Researcher: The target is a clostridial glycosyltransferase of the WecB/TagA/CpsF family: MNDKISVLDIDIDNYTAKEAMKETVRYLESDPVNVVELVTVDGLMQMDEVPELKDDIRKFDLVLAGDKTILEAADITDRRTIQETEGHVFMKMFFRYIHKNHKRVYLLVESEEEGEHLYNYLEHSYSGSQIVGLAKVSAQNRADDMLVNAINGGEVDCVISILSSPLQEEFIAKNRGILNTRIWMGLGKGILPVGRPGFGQGRITQFLLKRIFKKEIEKRKRDMSEALVSAK

The starting binder is a 119-residue nanobody: QGQLVESGGGLVQPGGSLRLSCADAGSTTISITRAWYRQAPGKERELVARITLSGTTNYADFVKGRFTISRDNAKSTLYLQMNSLKPEDTAMYYCARLAFEGIFLIRYWGQGTRVTVSA

Computed backbone of the complex, before any changes:
């Protein structure tokens, strides 16, 4: 039994890695398409800029925290949950599963460099999975029909995307109804070790982003507190 | 365009060396990742080594430092230096490249060169 937690008006499922993996296996055996997304701080901030997208995200089948900062913002103190999120335990279980079970995967990226790194990462570390194809997607050149046709023609068990928000969520929401894949695993940016991080600038940018995020969360908590007092 | 041509295979005694080459004569696009695969009779094709455009290399565990992959981008040629060869290295060796055609990543294969290591 898991309660949802709300962060920037996005509902996040409070699951252990085993619970999340159990649901994910069920999805791989169910009618298409089930959507699993791991959200980051940056992803939440970007989705917050597109309020109409939040209704679409509520229809996603499983939405998990990809960063412990999100759990902290929701006042989650459970040590197991925090440690599993820091260690990316669910993601590792998922990749081991597709590796062991020889699942057919389609990969979506935003650049040729990301494509190279993701392809090589899976082939090196999870060689049992079968990479059916890989495509690059951008907000300026979505090519939705071509991508849907390629995925549908490939007997794809899962689509794995590392697209930035809100592009990732918009693409999923628009196309999920016409895709013949069992699961869409939306990972976004920064969860997989497939990019080449900048030097200290990436760390400084992440520090500042998390400060802004925490300020916005505290503002929302204060505003909700005031609304409850006023309603009495 | 599958215009990858391997060469340099042959018969060699255990402990010997061979240098495989793979020419990409018809390509006008620089491939982002190049790789060597091998397939022994009755077995599935397996990765031997890969090299990215930036020069990062990965090797299969069975290589154990015996093989070295390299690329010469000016000549569009991929190399595999194979030292300390063992009978279990006997296989057809294929080169491969990854390249985008429009939005899609495509893998291209060569026709292979045979390596035989016999006592």
């Amino acid at each position: 039994m898991n309660d949802k937690i709300s962060v920037l008006d996005i509902d996040i499922d409070n699951y252990t890695a085993k619970e999340a993996m159990k649901e994910t296996v069920r999805y791989l055996e169910s009618d298409p398409v089930n959507v699993v997304e791991l959200v980051t701080v940056d992803g939440l901030m970007q989705m917050d800029e597109v309020p109409e997208l939040k209704d679409d995200i509520r229809k996603f089948d499983l939405v998990l925290a990809g960063d412990k900062t999100i759990l902290e913002a929701a006042d989650i103190t459970d040590r197991r949950t925090i440690q599993e999120t820091e260690g990316h335990v669910f993601m590792k279980m998922f990749f081991r599963y597709i590796h062991k079970n020889h699942k057919r995967v389609y990969l979506l990226v935003e650049s040729e460099e990301e494509g190279e790194h993701l392809y090589n990462y899976l082939e090196h570390s999870y060689s049992g999975s079968q990479i059916v194809g890989l495509a690059k997607v951008s907000a300026q050149n979505r090519a939705d029909d071509m991508l849907v046709n390629a995925i549908n023609g490939g007997e794809v068990d899962c689509v794995i995307s590392i697209l930035s928000s809100p592009l990732q969520e918009e693409f999923i929401a628009k196309n999920r109804g016409i895709l013949n894949t069992r699961i869409w695993m939306g990972l976004g940016k920064g969860i997989l070790p497939v990019g080449r991080p900048g030097f200290g600038q990436g760390r400084i940018t992440q520090f500042l982003l998390k400060r802004i995020f925490k300020k916005e969360i505290e503002k929302r908590k204060r505003d909700m507190s005031e609304a409850l007092v006023s309603a009495k | 365009q599958g215009q990858l041509v391997e060469s340099g295979g042959g018969l060699v005694q255990p402990g010997g060396s061979l240098r495989l080459s793979c020419a990409d004569a018809g390509s006008t696009t620089i491939s982002i990742t190049r790789a060597w695969y091998r397939q022994a009779p009755g077995k599935e094709r397996e990765l031997v080594a890969r090299i990215t455009l930036s020069g990062t290399t990965n090797y299969a565990d069975f290589v154990k430092g015996r093989f070295t992959i390299s690329r010469d981008n000016a000549k569009s040629t991929l190399y595999l230096q194979m030292n300390s060869l063992k009978p279990e290295d006997t296989a057809m060796y294929y080169c491969a490249r990854l390249a985008f055609e429009g939005i899609f990543l495509i893998r291209y294969w060569g026709q292979g060169t045979r390596v035989t290591v016999s006592a």

Where does it sit?

Modeller: Against a target helix carrying Glu112, Glu116, Tyr119, Asn120 and Glu123, a strand from Leu134 to Lys136, and a hydrophobic patch of Met146, Leu147 and Ala150. Numbering is sequential along each chain, with no antibody scheme. All structures and binding effects here are computed, not measured. Swapped residues are always the binder's, and their contact partners the target's.

Researcher: The first trial swaps framework Tyr59, which has no steady contact, to Val, and CDR3 Leu98, which rests on Tyr119, to Ile. Does that favour or disfavour binding?

Modeller: Neither, by prediction, so the start remains the working design. Val59 has no steady partner either, and Ile98 still meets Tyr119, probably because it is similarly bulky and hydrophobic. Binder Arg50 loses its salt bridge to Glu123.

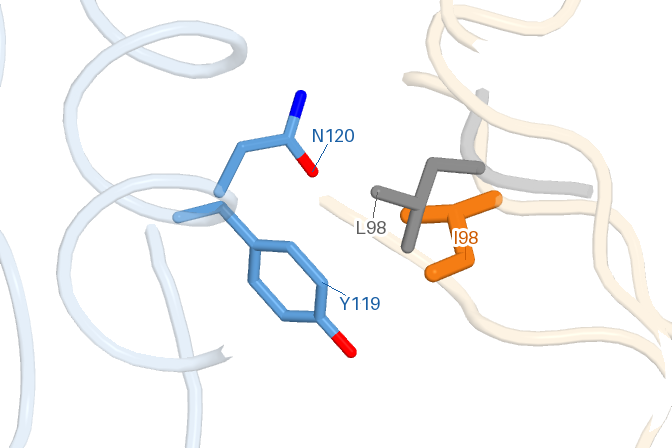
Leu98 to Ile, with the old side chain gray, the new one orange, and target Tyr119 and Asn120 blue. These views use one predicted model apiece and draw its polar contacts as dashes; a bond that most other predictions lack is treated as absent in the text.

Researcher: Next come Thr33 to Arg in CDR1, Arg50 to His in CDR2 and Leu105 to Asp in CDR3. Thr33 hydrogen-bonds to Glu116 and Asn120; Arg50 touches Asn120 and pairs with Glu123; Leu105 touches Tyr119 and Leu134, bonding to the latter's backbone. True or false: binding weakens?

Modeller: True, it is predicted to weaken. The nanobody sits differently, and none of the new residues holds a steady contact. Their separate effects cannot be untangled.

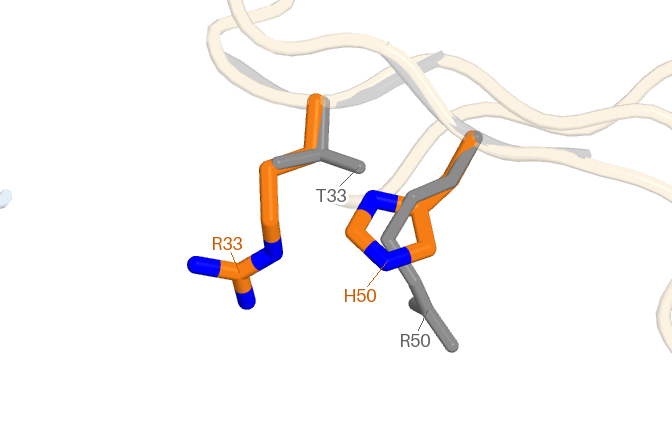
Arg50 to His and Thr33 to Arg, with the old binder laid onto the new pose and no target residue close enough to draw.

Researcher: In CDR3, Phe100 lies against Glu112, Leu134 and Lys136, and Phe104 against Ala135, Met146 and Ala150. Your verdict on Phe100 to Tyr with Phe104 to Asp: tighter, looser or the same?

Modeller: Far looser, as modelled, with no reliable placement on the target. Burying a charge in the hydrophobic patch is a plausible cause, though this pair does not isolate it.

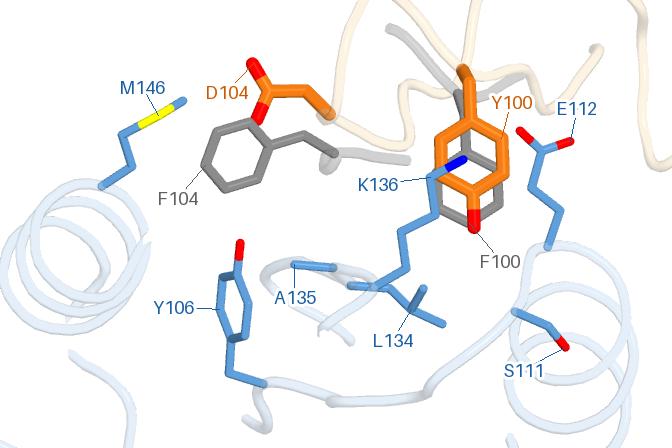
Phe100 to Tyr and Phe104 to Asp, laid onto the earlier pose near target Glu112, Leu134, Ala135 and Met146.

Researcher: Suppose Phe100 to Tyr comes with Thr33 to Arg, replacing the ring beside Leu134 and the hydroxyl bonded to Glu116 and Asn120. Would one anticipate poorer binding than the working design's?

Modeller: Yes, weaker binding is predicted. Tyr100 keeps the old ring's partners, while Arg33 touches Tyr119 and forms a salt bridge with Glu123. Those contacts may not repay the lost hydrogen bonds, but either swap could be responsible.

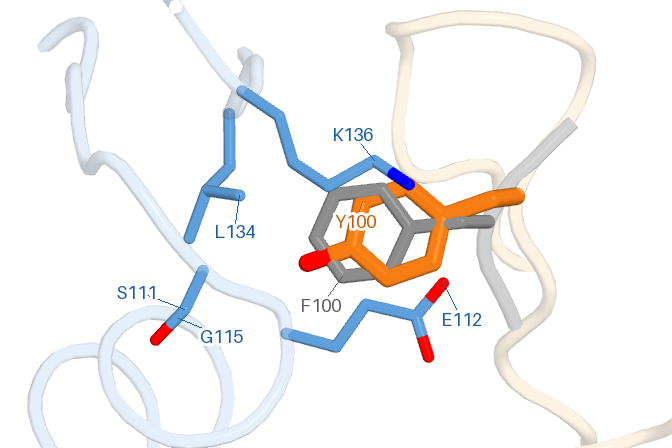
Phe100 to Tyr beside target Glu112, Gly115, Leu134 and Lys136.

Researcher: In CDR3, Ile103 touches Met146 and Leu147 and bonds backbone to backbone with Lys136. Arg107 leans on and hydrogen-bonds to Tyr119, and pairs with Glu123. Do Ile103 to Met and Arg107 to Tyr favour or disfavour binding?

Modeller: They are predicted to do neither, and are not kept. Met103 retains the backbone bond and touches Ala143 and Leu147, while Tyr107 keeps only the hydrogen bond to Tyr119. The salt bridge seems dispensable in this combination.

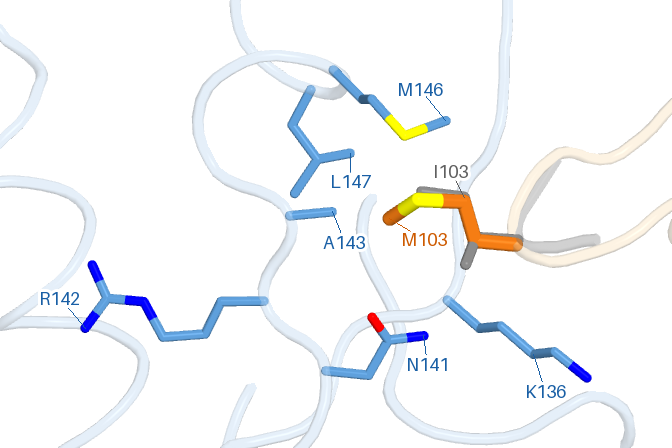
Ile103 to Met among target Lys136, Ala143, Met146 and Leu147.

Researcher: True or false: Ile103 to Glu alone, at that same contact with Met146 and Leu147, makes a weaker binder.

Modeller: True, computed binding is weaker. Glu103 keeps the backbone bond and adds a hydrogen bond to Asn141, but leaves both hydrophobic partners. A polar bond apparently cannot replace that packing.

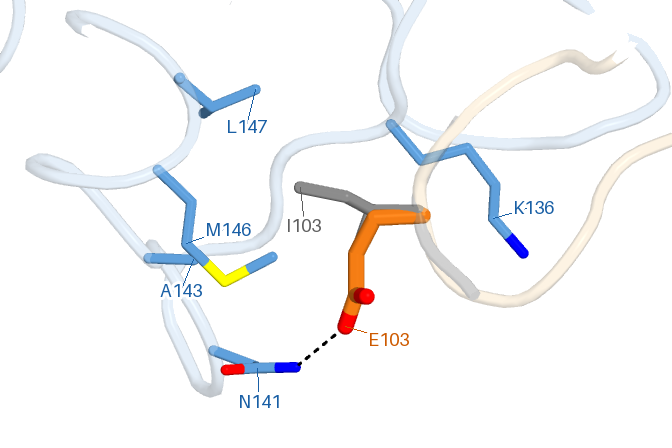
Ile103 to Glu near target Lys136, Asn141, Met146 and Leu147.

Researcher: Phe104 to Val alone replaces the ring over Ala135, Met146 and Ala150. Tighter, looser or the same?

Modeller: Much looser in the prediction, and no dependable binding position emerges. Valine is hydrophobic too, so the patch probably needs the ring's size and shape as well.

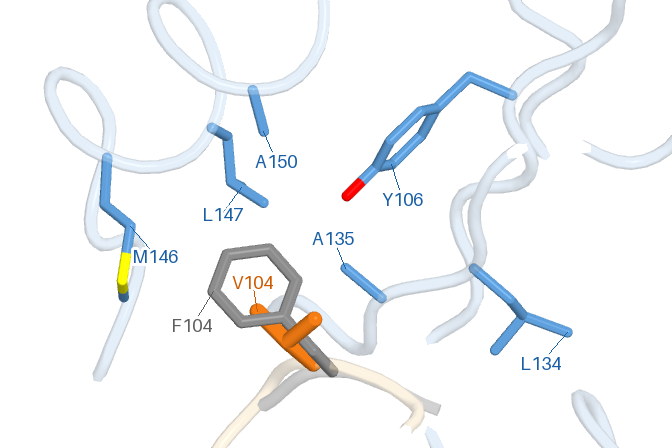
Phe104 to Val with target Ala135, Met146, Leu147 and Ala150.

Researcher: Arg50 to Tyr changes a partner of Asn120 and Glu123, and Phe100 to Tyr a partner of Glu112, Leu134 and Lys136. Would you expect this combination to bind less well?

Modeller: Yes, far weaker binding is expected. The complex is too uncertain for contacts to explain why. Tyr100 kept its contacts in an earlier trial, which casts some suspicion on Tyr50 or the pairing.

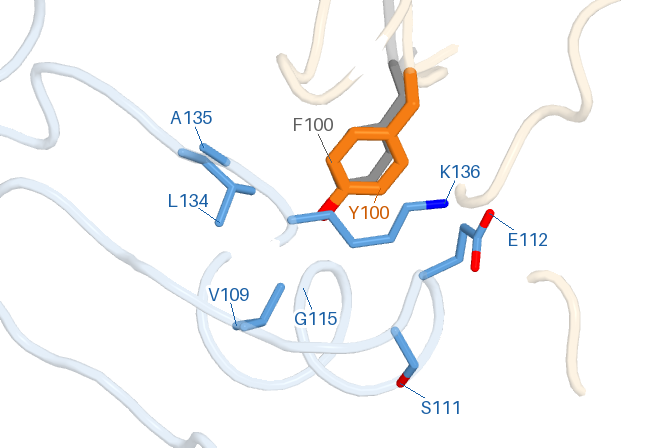
Phe100 to Tyr near target Glu112, Leu134, Ala135 and Lys136.

Researcher: Gly102 in CDR3 only grazes Lys136. Does Gly102 to Arg help or hinder binding?

Modeller: Neither, according to the prediction, so the working design stays. Arg102 reaches Met146, but that extra contact appears to bring little net benefit.

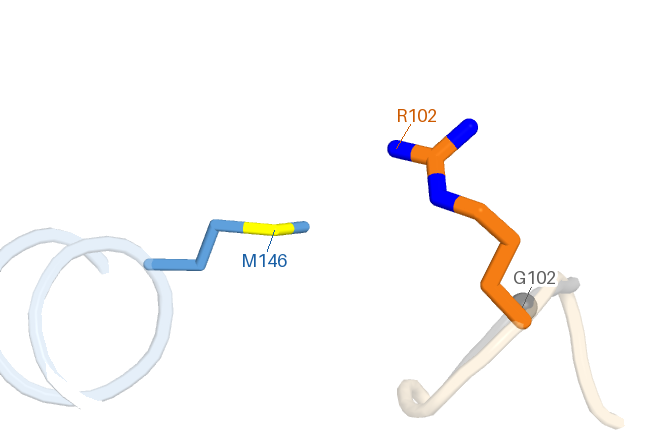
Gly102 to Arg beside target Met146.

Researcher: Now take Phe100 to Met, Gly102 to Asp and Phe104 to Met, replacing the ring on Leu134, the glycine near Lys136 and the ring on the hydrophobic patch. True or false: binding weakens?

Modeller: True, and the predicted loss is large. No trustworthy arrangement is found. Flexible methionines may be poor substitutes for flat rings, though the new charge could also contribute.

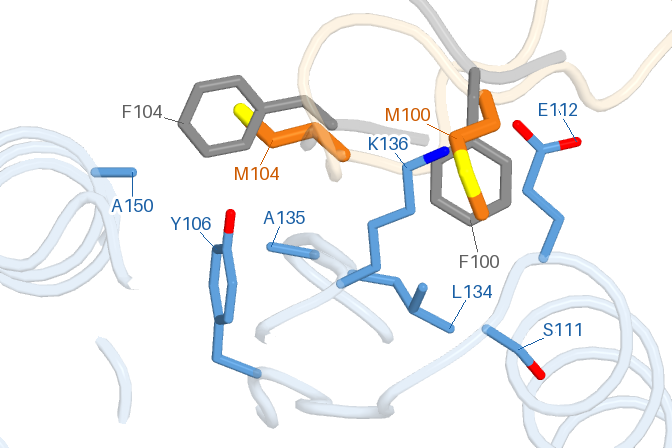
Phe100 to Met and Phe104 to Met, laid onto the earlier pose near target Glu112, Leu134, Lys136 and Ala150.

Researcher: CDR1 Ile30 has no steady partner; in CDR2, Thr52 rests on Glu116 and Leu53 brushes it. Your verdict on Ile30 to Lys, Thr52 to Val and Leu53 to Ser?

Modeller: Tighter, as computed, and this becomes the working design. Ser53 hydrogen-bonds to Glu116 through both backbone and side chain, Val52 stays against Glu116, and Lys30 makes no lasting contact. Binder Arg50 loses its salt bridge. A small hydroxyl plausibly suits the carboxylate better than leucine does, but no swap is isolated.

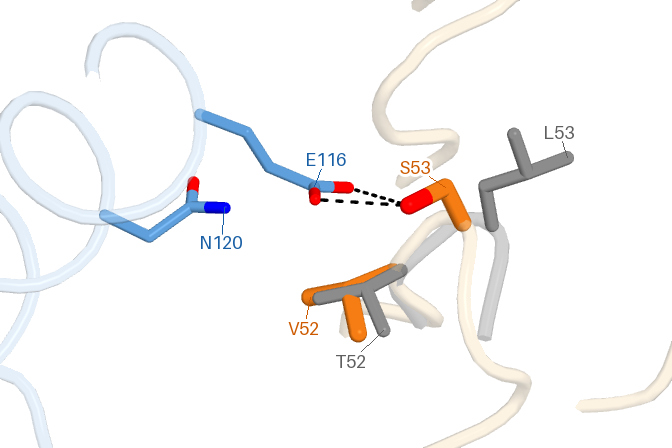
Thr52 to Val and Leu53 to Ser beside target Glu116 and Asn120.

Researcher: Here Thr33 bonds to Asn120, and Phe100 still meets Glu112, Leu134 and Lys136. Would one anticipate poorer binding from Thr33 to Arg with Phe100 to Ile?

Modeller: Yes, the prediction is weaker binding. Ile100 keeps those partners, Arg33 touches Tyr119, and both it and binder Arg50 pair with Glu123, so the contacts do not readily explain the loss. Every Arg33 variant so far fares worse, though always alongside other swaps.

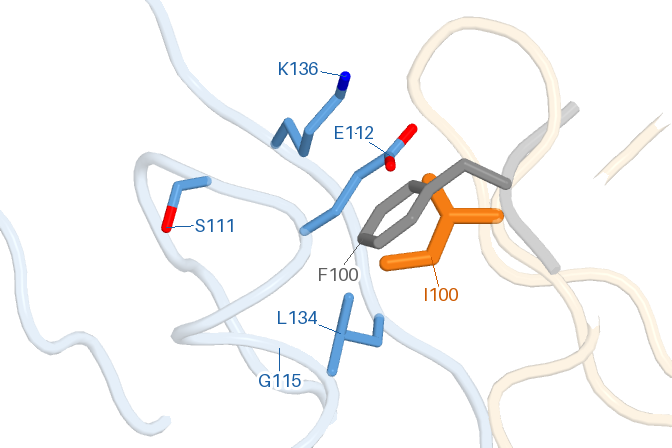
Phe100 to Ile with target Glu112, Leu134 and Lys136.

Researcher: Leu98 to Ala shortens the side chain resting on Tyr119. Is that favourable or unfavourable for binding?

Modeller: Strongly unfavourable in the prediction, leaving the nanobody without a convincing placement. Since isoleucine is tolerated here, the position probably needs enough hydrophobic bulk to reach the target's ring.

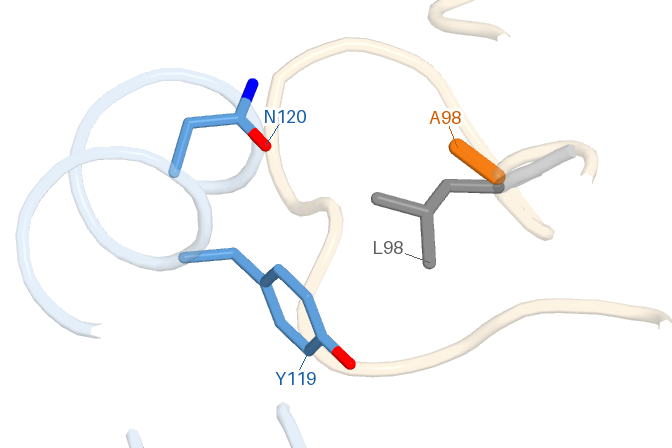
Leu98 to Ala, laid onto the earlier pose beside target Tyr119 and Asn120.

Researcher: In CDR2, Val52 lies against Glu116 and Ser54 skims Arg196. True or false: Val52 to Thr with Ser54 to Gln weakens binding.

Modeller: False, predicted binding strengthens, and both swaps enter the working design. Thr52 lightly touches Glu116 and Asn120, and Gln54 only skims Arg196. Binder Arg50 regains its Glu123 salt bridge and hydrogen-bonds to Asn120, so the benefit may be indirect.

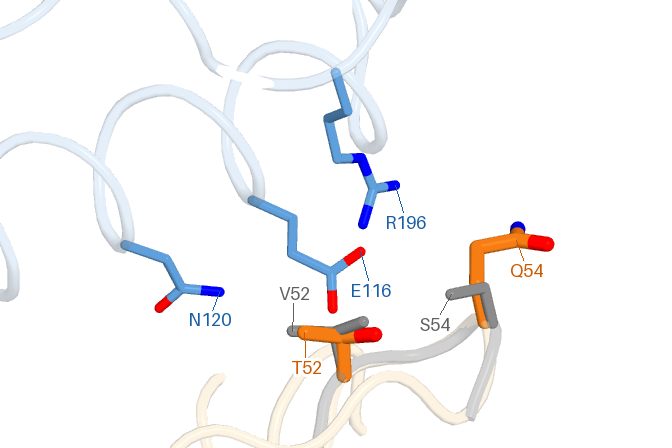
Val52 to Thr and Ser54 to Gln with target Glu116, Asn120 and Arg196.

Researcher: Thr33 now hydrogen-bonds to both Glu116 and Asn120. Is binding tighter, looser or the same with Thr33 to Glu?

Modeller: Tighter, as modelled, and the swap is carried forward. Glu33 lies against Tyr119 and hydrogen-bonds to it. Elsewhere in the binder, Tyr37 loses its bond to Glu123, Arg50 its packing against Asn120, and Ser53 its backbone bond to Glu116. Arg33 also reaches Tyr119, so glutamate's advantage may lie in accepting a hydrogen bond from it, despite the acidic surroundings.

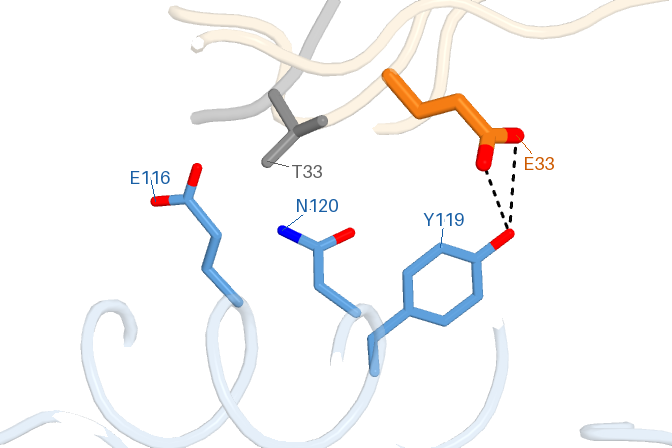
Thr33 to Glu beside target Glu116, Tyr119 and Asn120.

Researcher: CDR1 Ile32 touches Glu116 and Tyr119, Phe104 covers Ala135, Met146 and Ala150, and Leu105 holds Leu134 by packing and a backbone bond. Would you expect poorer binding from Ile32 to Glu, Phe104 to Tyr and Leu105 to Tyr?

Modeller: Yes, much weaker binding is expected. Glu32 hardly reaches Glu116, Tyr104 keeps only Ala135, and binder Glu33 loses its bond to Tyr119. Tyr105 retains Leu134 and adds Tyr119, and some contacts form elsewhere. Charge repulsion at Glu116 and a hydroxyl in the hydrophobic patch are both plausible costs.

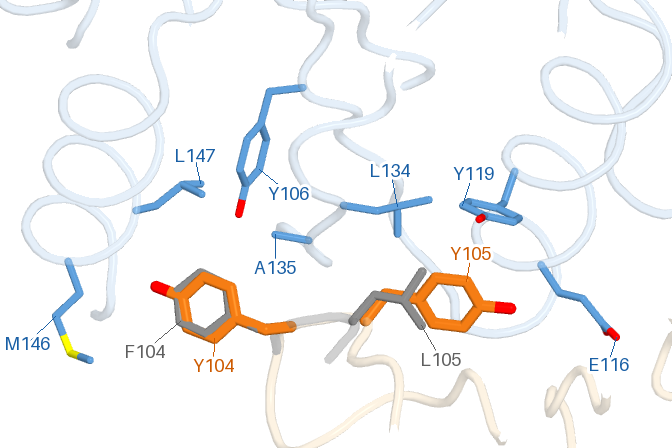
Phe104 to Tyr and Leu105 to Tyr among target Tyr119, Leu134, Ala135 and Met146.

Researcher: Which design is best overall?

Modeller: The one carrying Ile30 to Lys, Thr33 to Glu, Leu53 to Ser and Ser54 to Gln, with Thr52 restored. Its interface is confidently modelled, and it is predicted to bind far better than the start: QGQLVESGGGLVQPGGSLRLSCADAGSTTKSIERAWYRQAPGKERELVARITSQGTTNYADFVKGRFTISRDNAKSTLYLQMNSLKPEDTAMYYCARLAFEGIFLIRYWGQGTRVTVSA

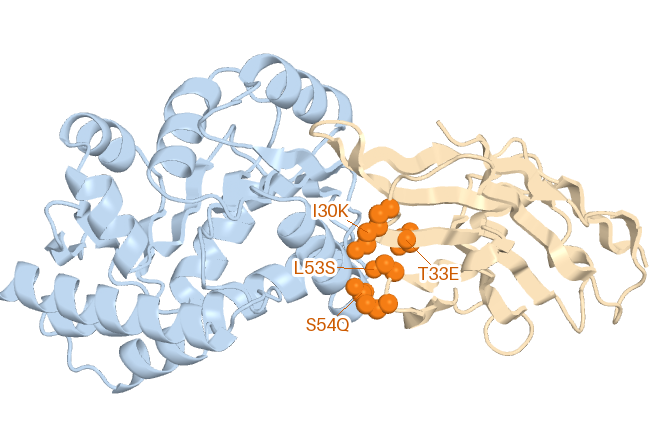
The whole final complex, with the target pale blue, the binder pale orange, and side chains that differ from the start as orange spheres.

Researcher: What does this target want from a binder?

Modeller: The predictions favour a hydrophobic CDR3 whose backbone, at binder positions 103 and 105, pairs with target Lys136 and Leu134. Single swaps support a bulky aliphatic residue at 98 against Tyr119, a nonpolar one at 103 against Leu147, and phenylalanine at 104 on the hydrophobic patch. Keeping binder Ile32, Phe100 and Leu105 also looks prudent, though that evidence comes from combined swaps.

Along the target's acidic helix, they favour hydrogen bonds: binder Glu33 and Arg107 to Tyr119, Arg50 to Asn120, and Ser53 to Glu116. Only Glu33's benefit is isolated, and positions 59, 102 and 107 tolerate at least some change. The predictions argue against shrinking binder Leu98 or Phe104, putting acids against the hydrophobic patch, or assuming that arginine at 33 will help simply because the helix is acidic.